Researcher: The target is a bacterial pseudouridine synthase: MTQPFSKKKPARKPAKSNGFFAKPRKKPQRPSRVASKPKEVKDPIIVLFNKPFDVLCQFTDEQGRKTLKDFIPIQEVYAAGRLDRDSEGLLLLTNDGKLQAQITEPKKKTFKTYWVQVEGAPSETDLEKLRTGVELKDGLTLPAKVNIMSNPAVWPRNPPIRERANIPTTWLTIEICEGRNRQVRRMTANIGFPTLRLIRYKIGQWSLDDLPNGQYRKLDMGGKNG

The starting nanobody, numbered sequentially like the target, is: QVQLQESGGGLVQAGGSLRLSCAASERTFTFIRMGWFRQAPGREREFLAQINNFTDTTYYAESVKDRTTISRDNAKNTVYLEMNNLNADDTGIYFCAASRSIRRLSLETVDYWGQGTQVTVSS

A model of the two together, with the target as the first chain:
Amino acid sequence: MTQPFSKKKPARKPAKSNGFFAKPRKKPQRPSRVASKPKEVKDPIIVLFNKPFDVLCQFTDEQGRKTLKDFIPIQEVYAAGRLDRDSEGLLLLTNDGKLQAQITEPKKKTFKTYWVQVEGAPSETDLEKLRTGVELKDGLTLPAKVNIMSNPAVWPRNPPIRERANIPTTWLTIEICEGRNRQVRRMTANIGFPTLRLIRYKIGQWSLDDLPNGQYRKLDMGGKNG
Amino acid sequence: QVQLQESGGGLVQAGGSLRLSCAASERTFTFIRMGWFRQAPGREREFLAQINNFTDTTYYAESVKDRTTISRDNAKNTVYLEMNNLNADDTGIYFCAASRSIRRLSLETVDYWGQGTQVTVSS
Repeated sequence: MTQPFSKKKPARKPAKSNGFFAKPRKKPQRPSRVASKPKEVKDPIIVLFNKPFDVLCQFTDEQGRKTLKDFIPIQEVYAAGRLDRDSEGLLLLTNDGKLQAQITEPKKKTFKTYWVQVEGAPSETDLEKLRTGVELKDGLTLPAKVNIMSNPAVWPRNPPIRERANIPTTWLTIEICEGRNRQVRRMTANIGFPTLRLIRYKIGQWSLDDLPNGQYRKLDMGGKNG
Repeated sequence: QVQLQESGGGLVQAGGSLRLSCAASERTFTFIRMGWFRQAPGREREFLAQINNFTDTTYYAESVKDRTTISRDNAKNTVYLEMNNLNADDTGIYFCAASRSIRRLSLETVDYWGQGTQVTVSS
């Protein structure tokens, strides 16, 4: 479904010209309770980005660390949600404030799927604790879908994870509808299996399918692709 | 050890339908993608259909998309291929395939092949 994109800078819209001082007066002609916005972005887009490890989820950094600017040349887009610097995988960006609000709306309880490499070999009994909920400092987690997965054929992490001799690692899928700070890491640590690597594979309808690490894909929201 | 076990092959009348199944020895979420290829005598294996085990998104070869359905059983580690309106060109060995890749199934990206099951279409 998704096509590869070349990097391309979107044109910035110029600011409206510039008269100050004449504050708008009331417009009494037709009071309306219907939310109508004549200033909507004409060409709304969503950008899917496969964020590498150690890339900040922002476009600037005074300390010179890697940021989204190093990977996404499209202008006037901004992140719709967050992904930790030490996490990898799917980040959504958009040029449209309405899309951003829809994507990040907590009430929608959008499911996210993570691929998680943990230290150790959790049993089904261990995983059931994640499925039913674990008590974190900020409260009991909501139920989650959790399964063991075969090692995914993904890009190498740079730098590699640290592995201890004679301790296996296990890949899990964890699907949650919450977005608490470092939640997946805290969940796996809580049951005794610390997270070594975390990849967000899917947010709602969008995924990393056919999207290499460090690459992005631009979707025109005027199209009929799902 | 990962093993893929196809079943449902055999002799089918032209105009009829087939339903193949493929059981994987691992859990359903072990593979990112599962799908089907086929090989007629003297030809290379050709892609037919795939399903993504995380998104349930399906993709079909253009030549068969109008008469083919791939599905999976949510509770089992099994993928199915249904194909209708069979003709002699559908004769061949049908292979289950599985991949751990985020890339589309192809001869390059398949990690595991089944043994294959023969389908023979007679008039």

Modeller: All structures and outcomes here are computed predictions, with no experimental confirmation.

Researcher: What does changing the binder's threonine 30 to serine in CDR1 do?

Modeller: It is predicted to be neutral, so the parent sequence stays. Thr30 makes a backbone-to-backbone hydrogen bond with target Ser150, whereas Ser30 only grazes that residue, suggesting the bond contributes little.

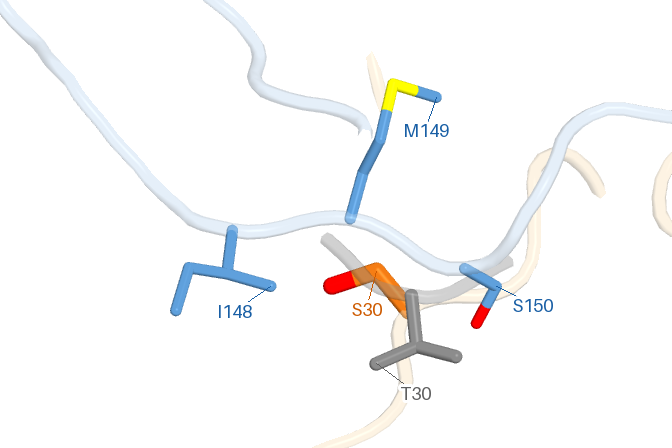
Threonine 30 to serine, with the old side chain gray, the new one orange, and target Ile148, Met149 and Ser150 blue. Here and below, any dashes link polar atoms that lie close in one sampled model; only those that persist from model to model count as bonds in the text.

Researcher: And phenylalanine 54 to aspartate, in CDR2?

Modeller: That is a large predicted loss. Phe54 lies against target Thr113, Trp115, Met149, Thr173 and Tyr201, while the aspartate variant cannot be placed reliably. A small, charged side chain probably suits this largely nonpolar patch poorly.

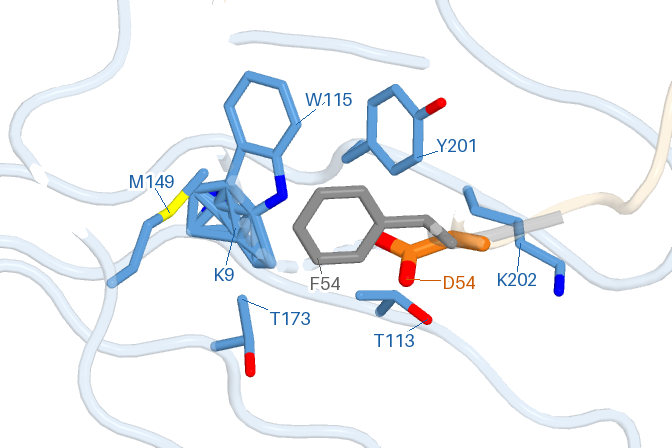
Phenylalanine 54 to aspartate, with target residues including Trp115, Met149 and Tyr201.

Researcher: What about threonine 57 to arginine, also in CDR2?

Modeller: It ranks higher and enters the parent sequence. Thr57 has no consistent partner, but Arg57 hydrogen-bonds to the backbone of target Lys224. Its long reach and donor groups plausibly explain the gain, although binder Phe54 loses contact with target Met149.

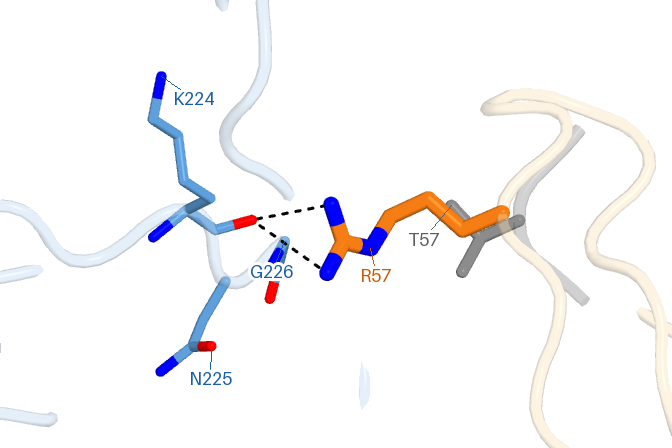
Threonine 57 to arginine, with target Lys224, Asn225 and Gly226.

Researcher: With Arg57 in place, how does threonine 30 to serine fare?

Modeller: It ranks about the same and is not kept. Here Thr30 rests against target Met149 and Ser30 against Ser150, an apparently even exchange.

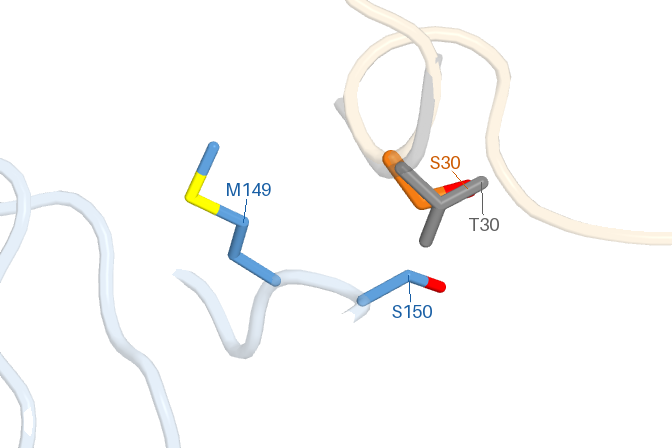
Threonine 30 to serine, with target Met149 and Ser150.

Researcher: What happens with arginine 100 to asparagine, in CDR3?

Modeller: The variant is predicted to bind more weakly. Both residues share a backbone hydrogen bond with target Ala153. Asparagine trades arginine's bond to the Asn151 backbone for bonds to Ser150 and contact with Met149. Elsewhere, binder Ile32 gains contact with target Met149, while binder Phe54 loses target Trp115. That lost aromatic contact may outweigh the new bonds.

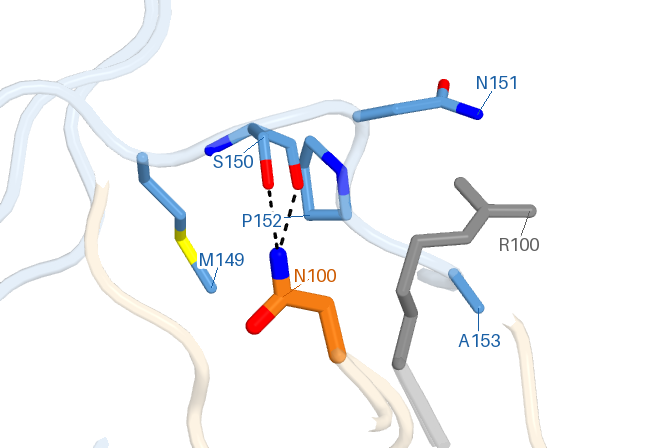
Arginine 100 to asparagine, with the target loop from Met149 to Ala153.

Researcher: And arginine 57 to phenylalanine?

Modeller: It ranks far lower, so Arg57 stays. The hydrogen bond to target Lys224 disappears, and the ring only brushes Gly226. Phenylalanine's side chain cannot donate a hydrogen bond, and its bulk apparently offers no substitute.

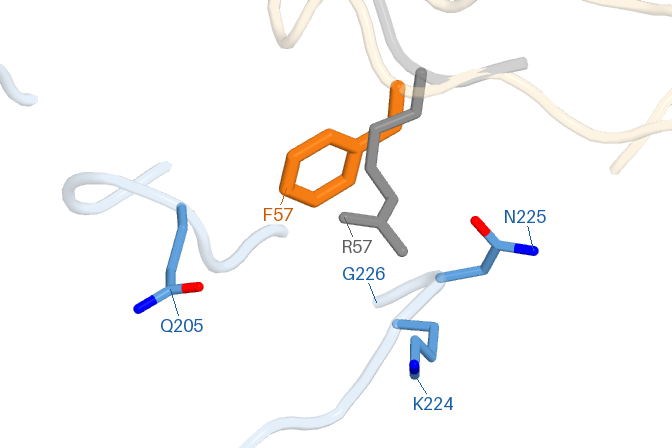
Arginine 57 to phenylalanine, with target Gln205, Lys224, Asn225 and Gly226.

Researcher: What does isoleucine 32 to valine do in CDR1?

Modeller: It is predicted to bind more tightly and is carried forward. Both side chains sit against target Trp115, but binder Phe54 now regains target Met149, and binder Ile102 reaches target Tyr201. Removing one carbon may let these hydrophobic groups settle more closely.

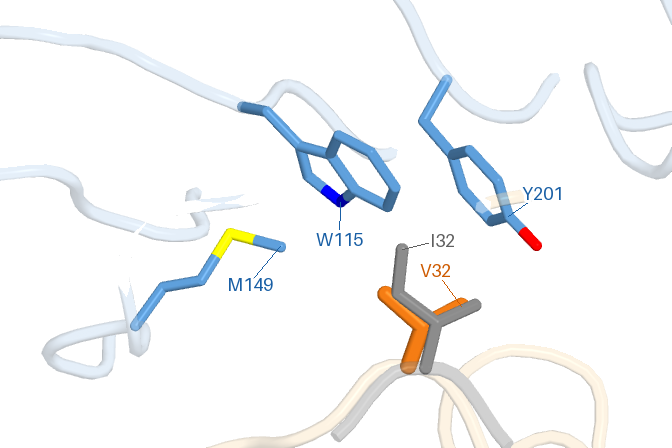
Isoleucine 32 to valine, with target Trp115, Met149 and Tyr201.

Researcher: How about phenylalanine 54 to leucine?

Modeller: That is expected to hurt. Leucine retains target Trp115 and Tyr201 but gives up Thr113, Met149 and Thr173. Binder Thr55 gains contact with Tyr201, while binder Arg100 loses its packing against target Ala153. Leucine is hydrophobic but seems to cover too little of the patch.

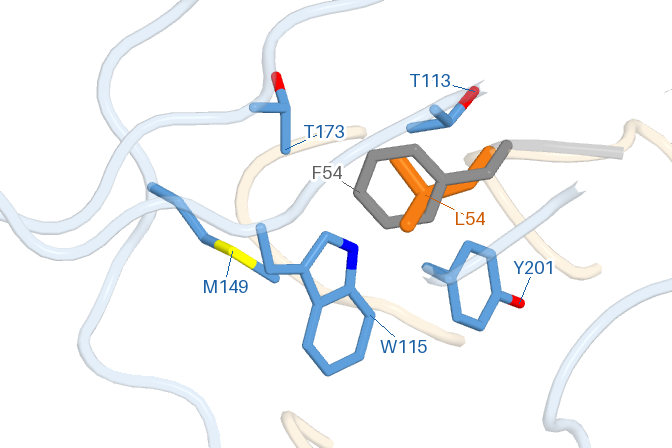
Phenylalanine 54 to leucine, with target Thr113, Trp115, Met149, Thr173 and Tyr201.

Researcher: What does threonine 30 to serine do alongside Val32?

Modeller: The ranking is essentially unchanged, and Thr30 stays. Its backbone bond to target Ser150 fades to a slight touch with serine, and binder Arg100 stops packing against target Ala153, without evident cost.

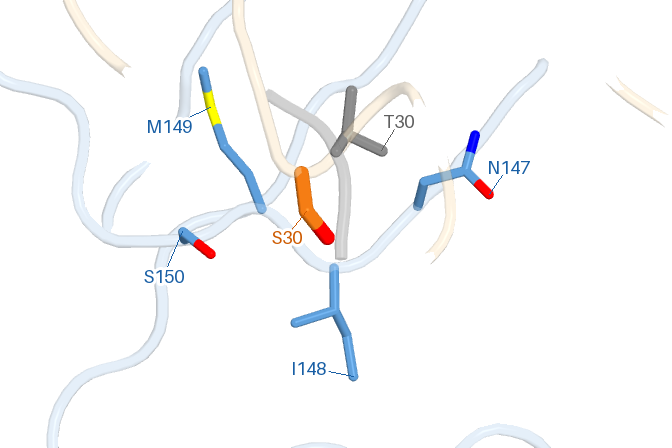
Threonine 30 to serine, with target Asn147 through Ser150.

Researcher: And phenylalanine 54 to tyrosine?

Modeller: It is predicted to be deleterious. The ring still meets target Trp115, Met149 and Thr173 but loses Thr113 and Tyr201. The added hydroxyl may need space or a polar partner that this site does not readily provide.

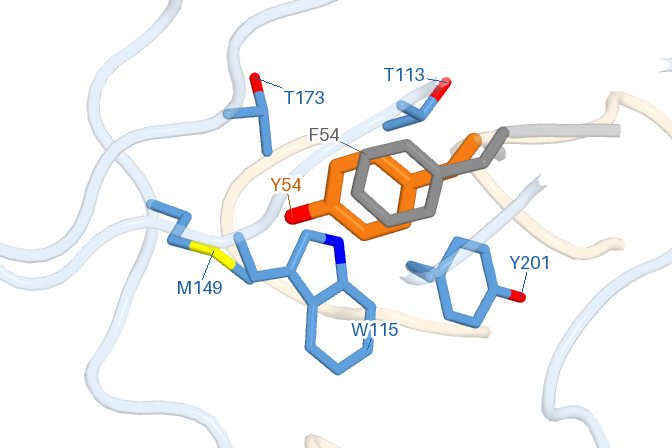
Phenylalanine 54 to tyrosine, with target Thr113, Trp115, Met149, Thr173 and Tyr201.

Researcher: This round changes arginine 100 to glutamate. What follows?

Modeller: A large predicted loss. Glutamate keeps the backbone bond with target Ala153 and contact with Ser150 and Pro152, and adds a hydrogen bond to Ser150. It loses the Asn151 bond and the packing against Ala153. Negative charge may be unwelcome at a site that includes target Asp209 and Asp210, but the contacts alone do not explain so large a drop.

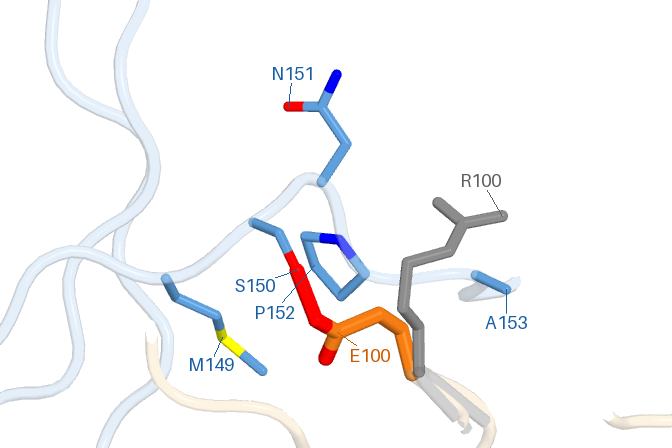
Arginine 100 to glutamate, with target Met149 through Ala153.

Researcher: What about phenylalanine 29 to tyrosine, in CDR1?

Modeller: It is predicted to be neutral and is not adopted. Phe29 only skims target Ile148 and Ser150, while Tyr29 leans against Asn147, a contact that seems to add little.

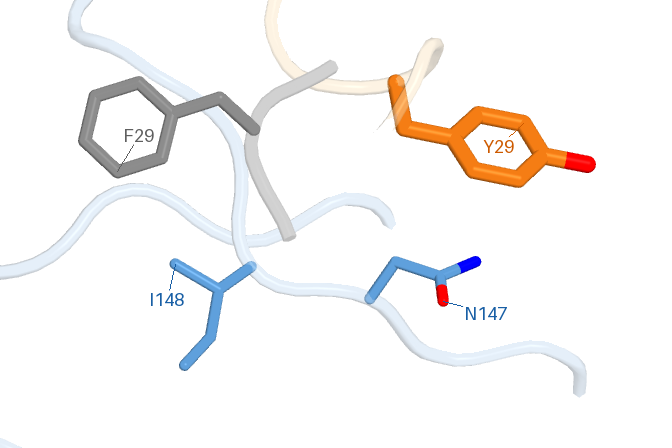
Phenylalanine 29 to tyrosine, the old binder overlaid on the new pose, with target Asn147 and Ile148.

Researcher: And arginine 100 to serine?

Modeller: It ranks level with the parent sequence, which keeps Arg100. Serine loses the bond to target Asn151 and the packing against Ala153, but hydrogen-bonds to Ser150 and preserves the Pro152 contact and Ala153 backbone bond. Binder Phe29 replaces Phe54 against target Met149, and binder Thr30 gains a backbone bond with target Ile148. So neither positive charge nor the Asn151 bond appears essential here.

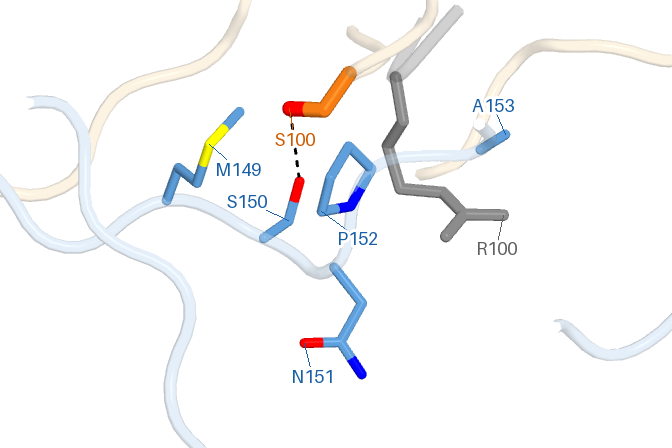
Arginine 100 to serine, with target Met149 through Ala153.

Researcher: How does phenylalanine 29 to serine fare?

Modeller: It is expected to make little difference, and Phe29 stays. Glancing contacts with target Ile148 and Ser150 become equally light ones with Asn147 and Thr173, so the ring probably does little at the interface.

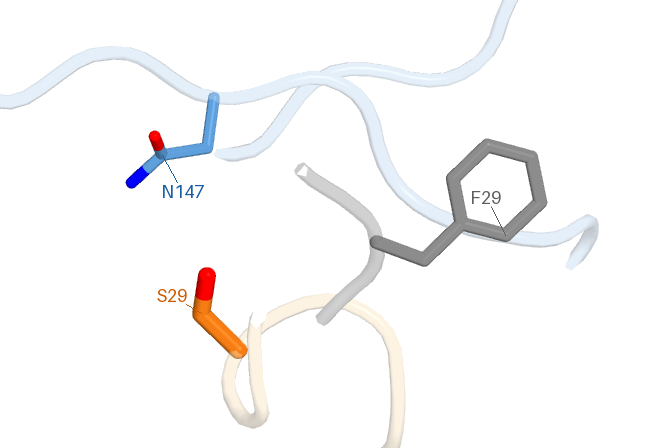
Phenylalanine 29 to serine, the old binder overlaid on the new pose, with target Asn147.

Researcher: What does arginine 103 to tyrosine do in CDR3?

Modeller: It is a predicted gain and joins the parent sequence. Arg103 hardly reaches target Asp210 despite their opposite charges, whereas Tyr103 lies against both Asp210 and Pro212. Aromatic rings often pair well with proline, which may explain the benefit.

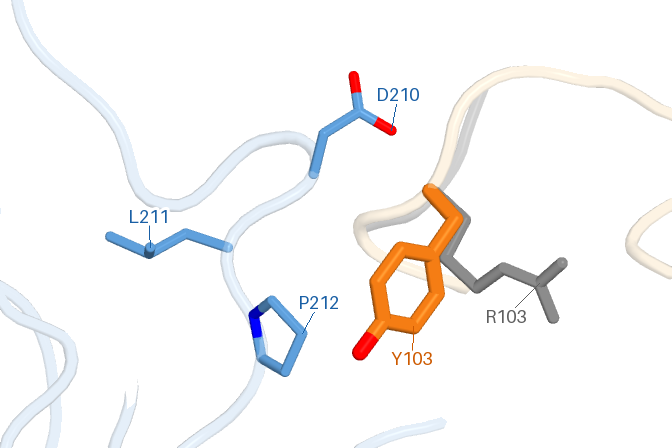
Arginine 103 to tyrosine, with target Asp210, Leu211 and Pro212.

Researcher: And threonine 30 to serine with Tyr103 present?

Modeller: It is predicted to be neutral and is not kept. Either residue only brushes target Ser150. Binder Glu26 gains a hydrogen bond to Ser150, while binder Arg100 loses its packing against target Pro152 and Ala153.

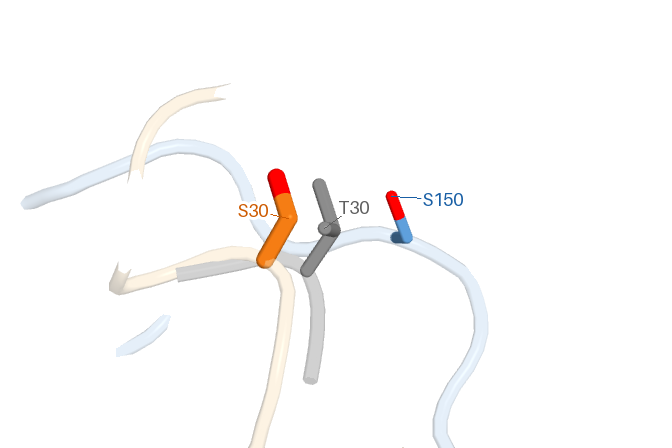
Threonine 30 to serine, with target Ser150.

Researcher: Which design ranks highest overall?

Modeller: The one combining threonine 57 to arginine, isoleucine 32 to valine and arginine 103 to tyrosine. It ranks far above the start, with a confidently predicted interface: QVQLQESGGGLVQAGGSLRLSCAASERTFTFVRMGWFRQAPGREREFLAQINNFTDRTYYAESVKDRTTISRDNAKNTVYLEMNNLNADDTGIYFCAASRSIYRLSLETVDYWGQGTQVTVSS

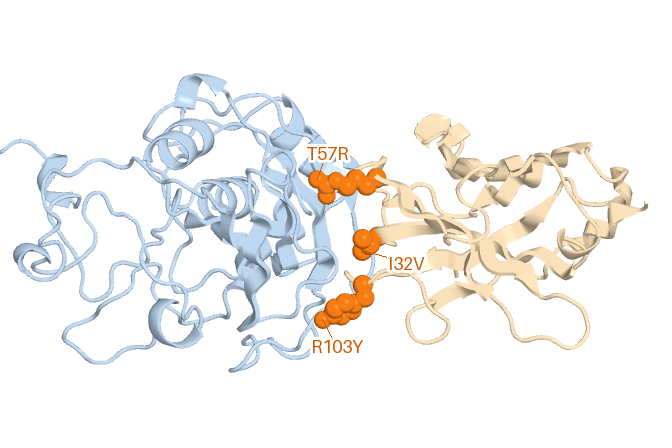
The whole final complex, target pale blue and binder pale orange, with side chains that differ from the start as orange spheres.

Researcher: What does this target want from a binder?

Modeller: The predictions favor closely fitted hydrophobic side chains around target Trp115 and Tyr201, supplied by binder Phe54, Val32 and Ile102. They also favor a long hydrogen-bond donor at 57, which reaches the target Gln205 backbone in the final design, and tyrosine at 103 against target Asp210 and Pro212. Position 100 accepts arginine or serine beside the target's Ser150 to Ala153 loop.

Binder Arg33 and Arg104 form salt bridges with target Asp209 and Asp210 respectively, and binder Asn52 hydrogen-bonds to target Tyr201 and Asp209, though no round tests these binder residues or Ile102. The changes tried at 29 and 30 matter little. The predictions disfavor aspartate, leucine or tyrosine at 54, phenylalanine at 57, and asparagine or especially glutamate at 100.